User: The target is a bacterial phosphotriesterase: MRAAGFRRPGTSSTIAPRISPHAPSGARNHYNSAGGTVMPHVETALGPVDVNDLGMCLMHEHIVVANWSMRQNYTNYYDAEQQIPKAIAALKRAADRGVRSIVDLTPVNLGRDIHTIRRVAEATGVHVIAPTGFYWTEEPQMHGWDAKSLANYMVRDIRDGILDTGIKAGVIKCATDNPGVDAFNKKLLQAAAIAHRETGVPISTHTTVSNTSARDQQIAFAEFGVDLTRVVIGHCGDSTDLDYLQTILDQGSFIGMDRFGLEAYLPTDKRVQTVAQLCAKGFAGQMVISHDSCSFQDFFDQKYIEQFAPNWCYEHVPRDVLPALKAAGVSDRDINTMMVENPKKVFSKIGGY
The starting design is an 89-residue minibinder: GKEEIRAMTDEELLELMMEIVKMVELTPKEEKMLEMPKEALEEGNLLNAYFGHMQFAARIKKKFEGNPEIAEIIQALIEVLKERIEKLH

The two are predicted to dock like this:
Amino acid sequence: MRAAGFRRPGTSSTIAPRISPHAPSGARNHYNSAGGTVMPHVETALGPVDVNDLGMCLMHEHIVVANWSMRQNYTNYYDAEQQIPKAIAALKRAADRGVRSIVDLTPVNLGRDIHTIRRVAEATGVHVIAPTGFYWTEEPQMHGWDAKSLANYMVRDIRDGILDTGIKAGVIKCATDNPGVDAFNKKLLQAAAIAHRETGVPISTHTTVSNTSARDQQIAFAEFGVDLTRVVIGHCGDSTDLDYLQTILDQGSFIGMDRFGLEAYLPTDKRVQTVAQLCAKGFAGQMVISHDSCSFQDFFDQKYIEQFAPNWCYEHVPRDVLPALKAAGVSDRDINTMMVENPKKVFSKIGGY
Amino acid sequence: GKEEIRAMTDEELLELMMEIVKMVELTPKEEKMLEMPKEALEEGNLLNAYFGHMQFAARIKKKFEGNPEIAEIIQALIEVLKERIEKLH
Repeated sequence: MRAAGFRRPGTSSTIAPRISPHAPSGARNHYNSAGGTVMPHVETALGPVDVNDLGMCLMHEHIVVANWSMRQNYTNYYDAEQQIPKAIAALKRAADRGVRSIVDLTPVNLGRDIHTIRRVAEATGVHVIAPTGFYWTEEPQMHGWDAKSLANYMVRDIRDGILDTGIKAGVIKCATDNPGVDAFNKKLLQAAAIAHRETGVPISTHTTVSNTSARDQQIAFAEFGVDLTRVVIGHCGDSTDLDYLQTILDQGSFIGMDRFGLEAYLPTDKRVQTVAQLCAKGFAGQMVISHDSCSFQDFFDQKYIEQFAPNWCYEHVPRDVLPALKAAGVSDRDINTMMVENPKKVFSKIGGY
Repeated sequence: GKEEIRAMTDEELLELMMEIVKMVELTPKEEKMLEMPKEALEEGNLLNAYFGHMQFAARIKKKFEGNPEIAEIIQALIEVLKERIEKLH
């Protein structure tokens, strides 16, 4: 069936290959050879993808988190020949359960590895959206750079591509945690805001429920002129406080219910209850669901992950969480909204401003 | 309470968990799960010690569904261990 576009003449986007994702003239419908409205494209590891083709999307994941200095200096620290096949197998298991895309949110300074991202995407056929952006911990060299200088690195990743690969970042990652929105982290939020406003690429964040950093991020982003509806506020699923979550939702942002399987932080059944309660309040259109899982990470020894958190993996959501949401009374429409339509909405808002 | 637990050393937190588990029977798998964070702590491997201890505590908490006082102590332990992990990130 030919899709008559909900996009009227003006913007958006999309099916014939285009030279780069750049701002629509915000309002322009595009034409394809089938005569339908062309939707926006998002950059992935294997090139631009029509947002209609993202399918079931895990919006906050990692493939590899590993310290670059250690990798480059110690051959036994990270073995790519051993780890990449494991990443491929893990992502194939999720794909067998219907996952068609993931968003890799590994910041530059937590070891973003574009070559691994590309290899995993090639081998699995899963669309992988690669990130730009920086983690909340201060690197010594970054202390002397202002927000615009940091934003220029992000814009380079988005406009020109990562390293010499030509692979363009499709999402801006930023983070706040234990220190809250302190002076350094406010600089990083400002850098993300500058890059976002210049390019239109959405922001997806890390927060902690140990403080109010989710709301404080929204306050800072609003100060920097960010349209909060273009932001995914991460790790909100660690909270069961519906009133607090609603203060975030009321500002128009998406929230990440994105640590399923990390049982000691909050068990899956509690996370399901929170999602179900928010769906009953009409908020399905602002939630995205994932694991924040890594195929490899160097914070915890992998034997501890395998022993203690076996469901902290890419397949837990499609295998266990979606059925549990249905059993808790969440409609198939709301599940499709959170897993398919909301990722599409996030990446459909294109163009700088 | 939780403030008293927050004031404990890493070793005291493990000792508290070891006292709690005396009240239940552990499987051989669960006994191994308790030993892993203990070994990590002895080696100074704080992230693995906290992660393993926190996950073990979550499993043991399920054995105390009929004892809300002990379950609340275990929950406070989990929250303190999470705070310590976050300080190291």
How does it sit?

Model: Binder helix 4 lies across two target loops, with Leu47 and Phe51 against target Phe300, and Met54 against target Ala264 and Tyr265. Binder helix 3 meets the target helix bearing Tyr304 and Phe308, while helix 5 also reaches Tyr265 and Phe300. All structures and outcomes here come from computation, not from an assay.

User: What does p.Met33Ile + p.Met36Thr + p.Gln55Ile do to affinity?

Model: It sharply reduces predicted affinity, so the start remains the baseline. All three original side chains touch target Phe308. Their replacements branch near the backbone and may fit that ring poorly, but the mutant cannot be placed reliably, and no single mutation can be blamed.

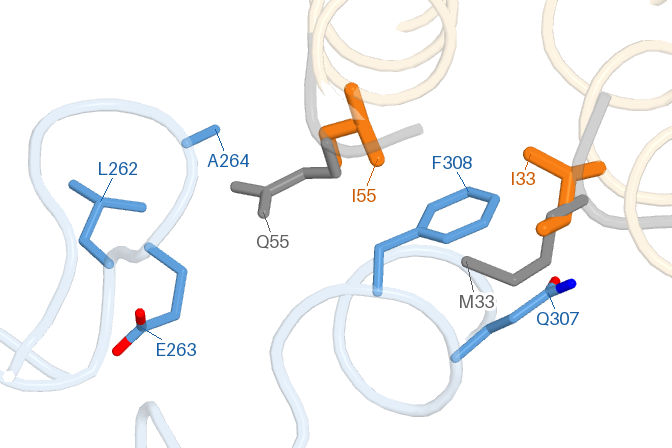
Mutations p.Gln55Ile + p.Met33Ile near target Ala264 and Phe308, with old side chains gray, new ones orange and target residues blue. In every panel, a dashed line is a polar contact in that particular model; the text counts only contacts that most of the models share.

User: Should I prioritize p.Met54Leu?

Model: No, predicted binding falls. Binder Met54 rests on target Ala264 and Tyr265, whereas the mutant has no dependable docking position. Leucine is also hydrophobic, so methionine's reach or flexibility probably matters.

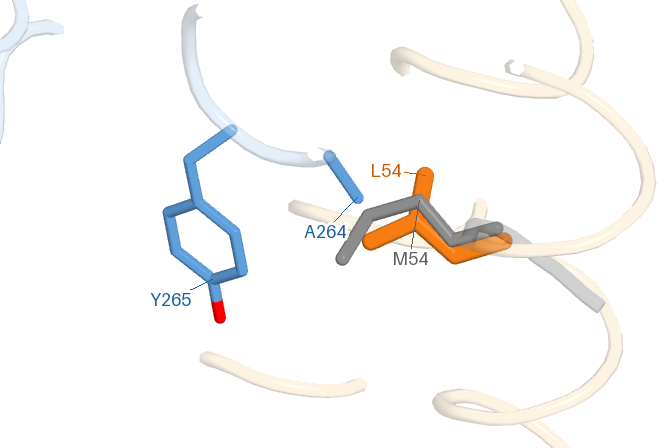
Mutation p.Met54Leu beside target Ala264 and Tyr265.

User: Does p.Pro37Ile bind better or worse than the baseline?

Model: Far better in the prediction, and it becomes the baseline. Proline only grazes target Tyr304 and Phe308, while isoleucine settles against Phe308. Binder Ala40, Phe51 and Phe56 gain contacts too, and Glu86 leaves the like-charged target Asp177, though it loses a hydrogen bond to target Thr208. Replacing proline plausibly steadies helix 3 while adding hydrophobic surface.

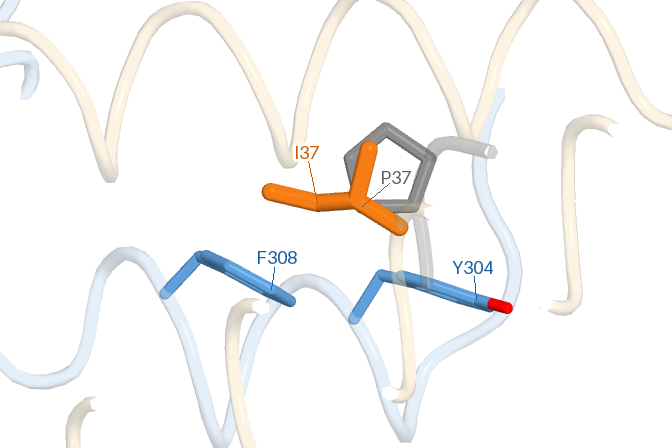
Mutation p.Pro37Ile beside target Tyr304 and Phe308.

User: Is p.Asn45Ala + p.Lys82Leu + p.Glu86Trp expected to keep, gain or lose binding?

Model: It is expected to lose a great deal. Position 45 gives up its faint contact with target Asp301 and Tyr304, Leu82 meets target Tyr265 as lysine does, and Trp86, like glutamate, only skims the surface. Binder Phe51 replaces Phe56 against target Phe308. These modest shifts do not explain so large a drop.

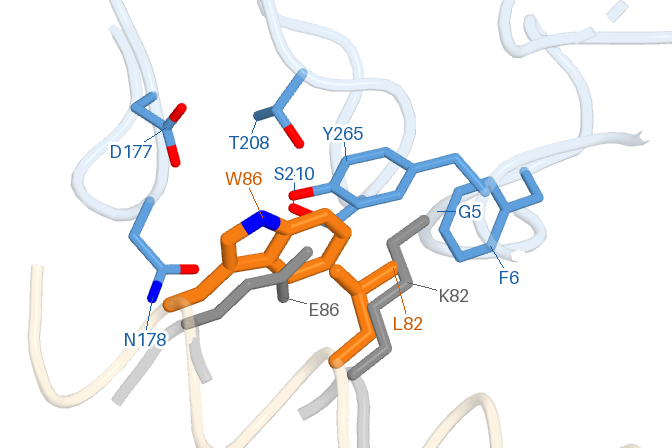
Mutations p.Glu86Trp + p.Lys82Leu near target Asp177, Asn178 and Tyr265.

User: With p.Ala40Leu + p.Phe56Met + p.Lys82Ile, should we expect improvement?

Model: Yes, improvement is predicted, and this becomes the baseline. Leu40 offers target Tyr304 more hydrophobic surface than alanine, and Ile82 meets target Tyr265 without lysine's charge. Either may outweigh Met56 letting go of target Phe308, which binder Phe51 now touches, but their contributions cannot be separated.

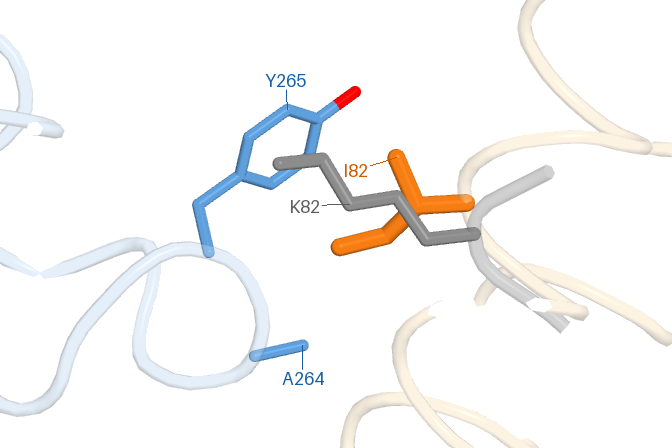
Mutation p.Lys82Ile beside target Ala264 and Tyr265.

User: How does p.Leu47Met + p.Gln55His + p.Ile82Lys affect affinity?

Model: Predicted affinity stays about level, so the baseline stands. Met47 still covers target Phe299 and Phe300, His55 preserves the hydrogen bond to the target Ala264 backbone, and Lys82 stays on target Tyr265. That continuity may cushion losses elsewhere, including binder Lys62's salt bridge to target Glu263.

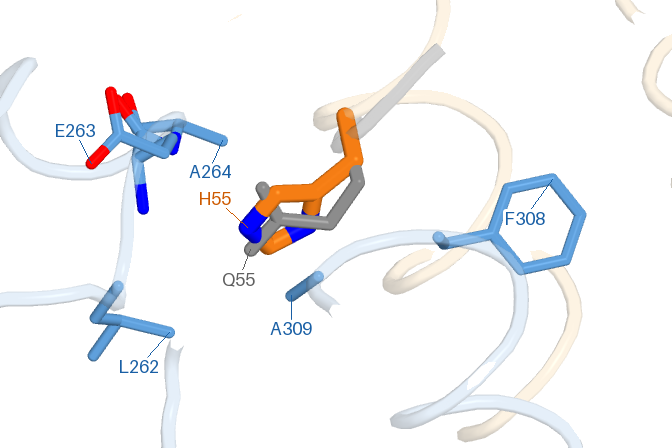
Mutation p.Gln55His among target Glu263, Ala264, Phe308 and Ala309.

User: Is p.Met33Gln + p.Phe51Ser + p.Met54Leu worth prioritizing?

Model: No, predicted binding falls steeply, and no reliable arrangement emerges. In the baseline, Met33 touches target Phe308, and Phe51 nestles among target Phe300, Ile305, Phe308, Ala309 and Trp312. Serine would probably leave that hydrophobic hollow unfilled, although p.Met54Leu is already unfavorable alone.

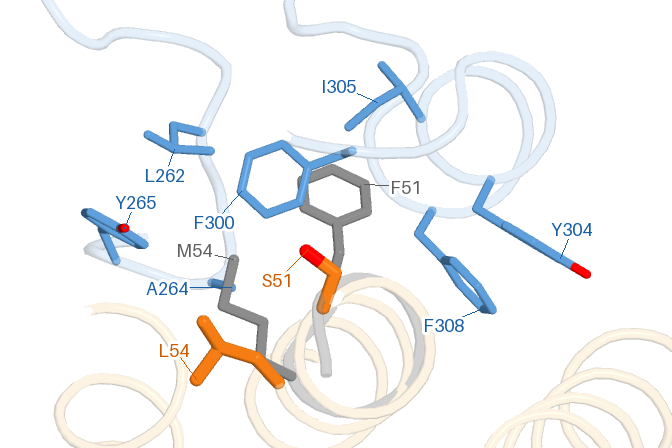
Mutations p.Phe51Ser + p.Met54Leu near target Tyr265, Phe300, Ile305 and Phe308.

User: Is binding better or worse with p.Ile85Leu?

Model: Neither, as modelled binding is about equal, and the baseline keeps isoleucine. Both side chains lie against target Phe300, suggesting that this spot accepts either hydrophobic shape.

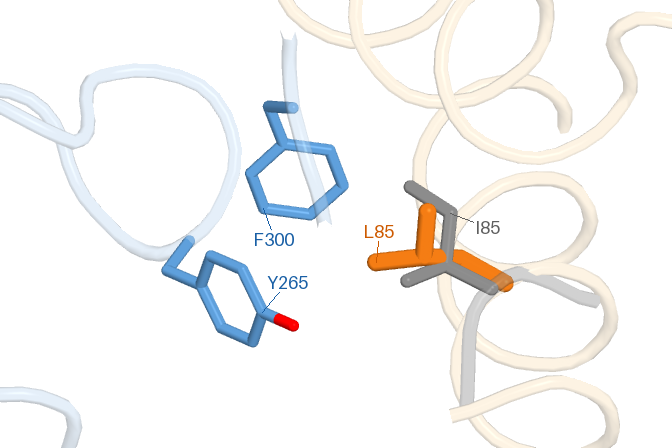
Mutation p.Ile85Leu beside target Tyr265 and Phe300.

User: Would p.Ile37Val + p.Leu40Ala + p.His89Met keep, gain or lose binding?

Model: It is predicted to lose binding. Val37 and Ala40 still reach target Phe308 and Tyr304 respectively, but presumably cover less of each ring. Position 89 trades target Trp136 for Phe300 while keeping Phe299, and binder Ile85 loses contact with Phe300.

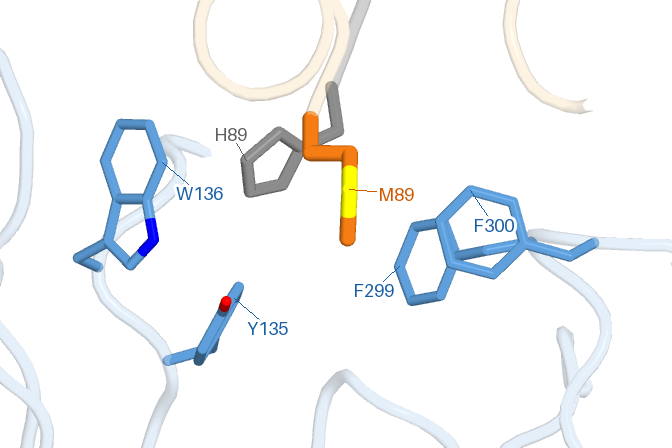
Mutation p.His89Met near target Trp136, Phe299 and Phe300.

User: If we introduce p.Gly52Tyr + p.Met54Trp + p.Gln55Ile, should the binder improve?

Model: No, expect a large decline. Binder Gly52 just brushes target Phe308, while Met54 and Gln55 sit against target Ala264. Two bulky rings could crowd this face, and isoleucine cannot make glutamine's side-chain hydrogen bond. Without a trustworthy model of the mutant complex, those remain inferences.

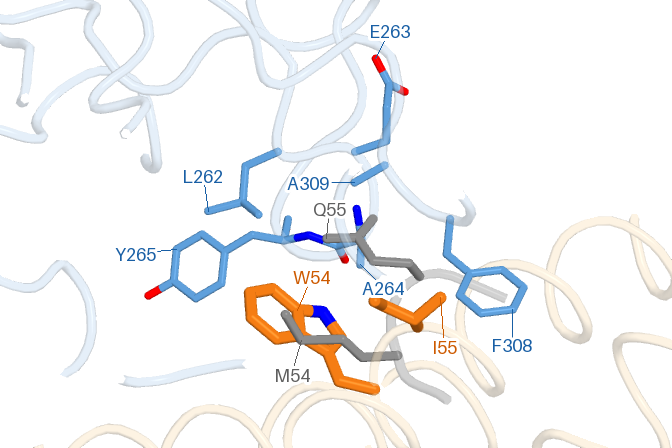
Mutations p.Gln55Ile + p.Met54Trp near target Ala264, Tyr265 and Phe308.

User: What happens to affinity with p.Met54Val?

Model: Computed affinity drops. Valine retains target Ala264 but misses Tyr265, and binder Ala58 and Ile78 lose contacts with the same loop. As with leucine, the result suggests a need for methionine's long, unbranched chain.

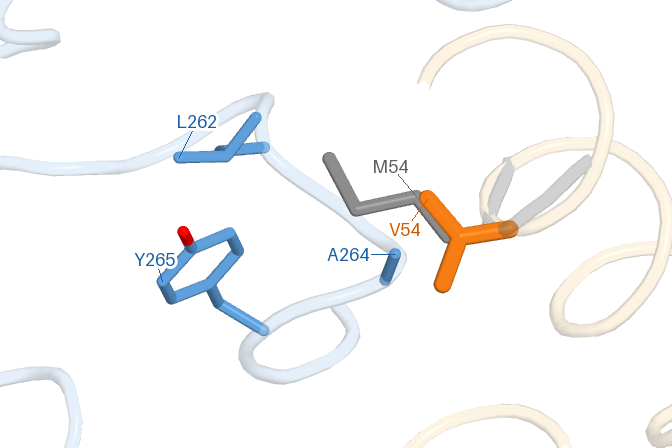
Mutation p.Met54Val beside target Leu262, Ala264 and Tyr265.

User: Should p.Ala58Asp be a priority?

Model: No, predicted binding weakens. Aspartate touches target Glu263 and Ala264 as alanine does, but brings a negative charge next to Glu263, making repulsion the likely cause. Binder Glu86 also loses its hydrogen bond to target Tyr265.

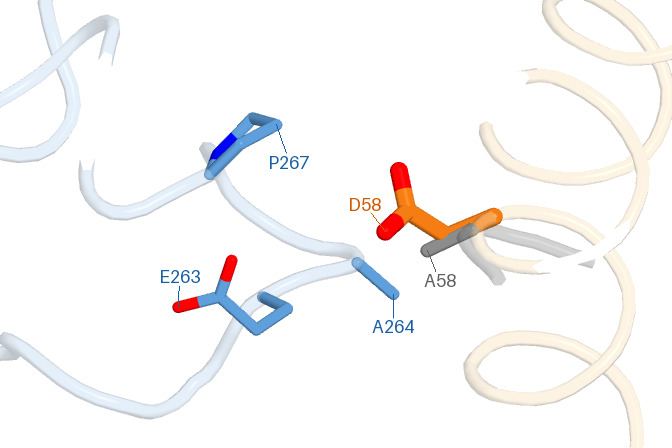
Mutation p.Ala58Asp beside target Glu263, Ala264 and Pro267.

User: Does p.Leu47Phe + p.Phe51Tyr + p.Ala58Ile leave binding better or worse?

Model: Far worse, by prediction, and the mutant's placement is uncertain. In the baseline, Leu47 lies on target Phe299 and Phe300, Phe51 fills the hydrophobic hollow, and Ala58 abuts target Glu263 and Ala264. Each replacement is larger, and tyrosine adds a hydroxyl, so crowding or a buried polar group could be responsible.

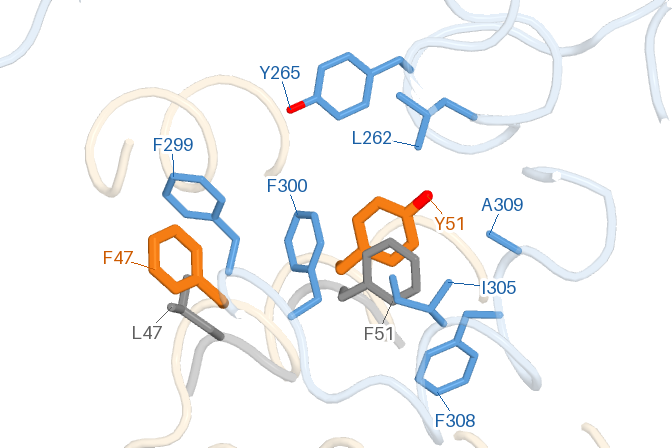
Mutations p.Phe51Tyr + p.Leu47Phe near target Phe299, Phe300, Ile305 and Phe308.

User: Is p.Met56Phe + p.Ile85Leu + p.His89Met likely to keep, gain or lose binding?

Model: A gain is predicted, making this the baseline. Phe56 regains the contact with target Phe308 that methionine lacks, Leu85 stays on target Phe300, and position 89 shifts from target Trp136 and Phe299 to Phe299 and Phe300. Since p.Ile85Leu alone changes little, the benefit probably involves one or both of the other mutations.

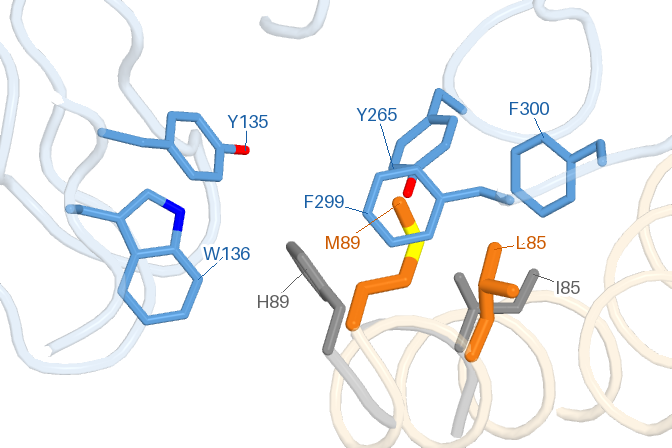
Mutations p.His89Met + p.Ile85Leu near target Trp136, Phe299 and Phe300.

User: Should we expect p.Leu40Glu to improve the binder?

Model: No, expect a decline, so leucine stays. Glutamate still lies against target Tyr304, but its charged group prefers water and probably suits the aromatic ring less well.

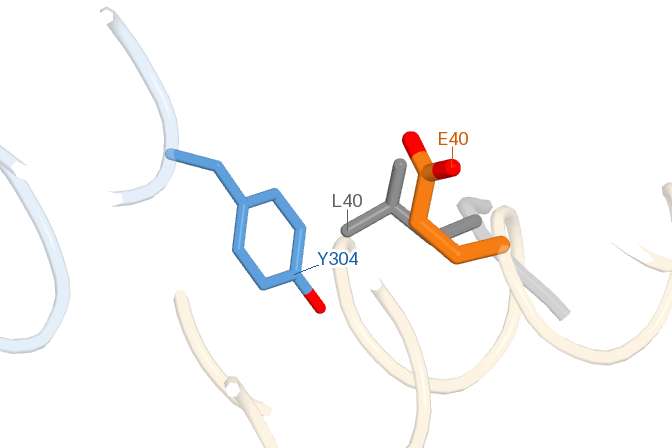
Mutation p.Leu40Glu beside target Tyr304.

User: Which design ranks best overall?

Model: The one carrying p.Pro37Ile + p.Ala40Leu + p.Lys82Ile + p.Ile85Leu + p.His89Met, which has a confidently modelled interface and far better predicted binding than the start.
Its sequence is: GKEEIRAMTDEELLELMMEIVKMVELTPKEEKMLEMIKELLEEGNLLNAYFGHMQFAARIKKKFEGNPEIAEIIQALIEVLIERLEKLM

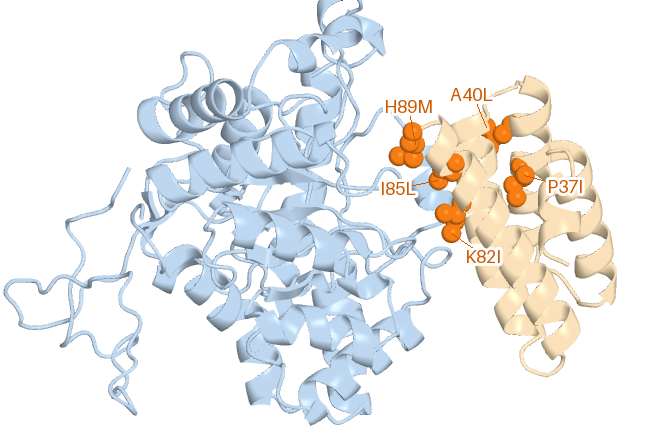
The whole final complex, with the target pale blue, the binder pale orange and side chains that differ from the start as orange spheres.

User: What does this target want from a binder?

Model: The predictions favor well-fitted hydrophobic cover for its aromatic residues. At the center, binder helix 4 supplies Phe51 to the hollow, Leu47 to target Phe299 and flexible Met54 to target Ala264 and Tyr265. On one flank, they favor Ile37 and Phe56 against target Phe308, with Leu40 against Tyr304. On the other, nonpolar side chains at binder positions 82, 85 and 89 cover target Tyr265, Phe299 and Phe300. Several of these preferences rest only on combined mutations.

The best model also keeps polar links: binder Asn48 and Gln55 hydrogen-bond to the target backbone, and Lys62 pairs with target Glu263.

The predictions disfavor proline at binder position 37, leucine or valine at 54, and negative charge at 40 or 58. Less certainly, they argue against replacing Phe51 with a more polar residue, putting isoleucine at 55, or adding bulk at 52, 54 and 58.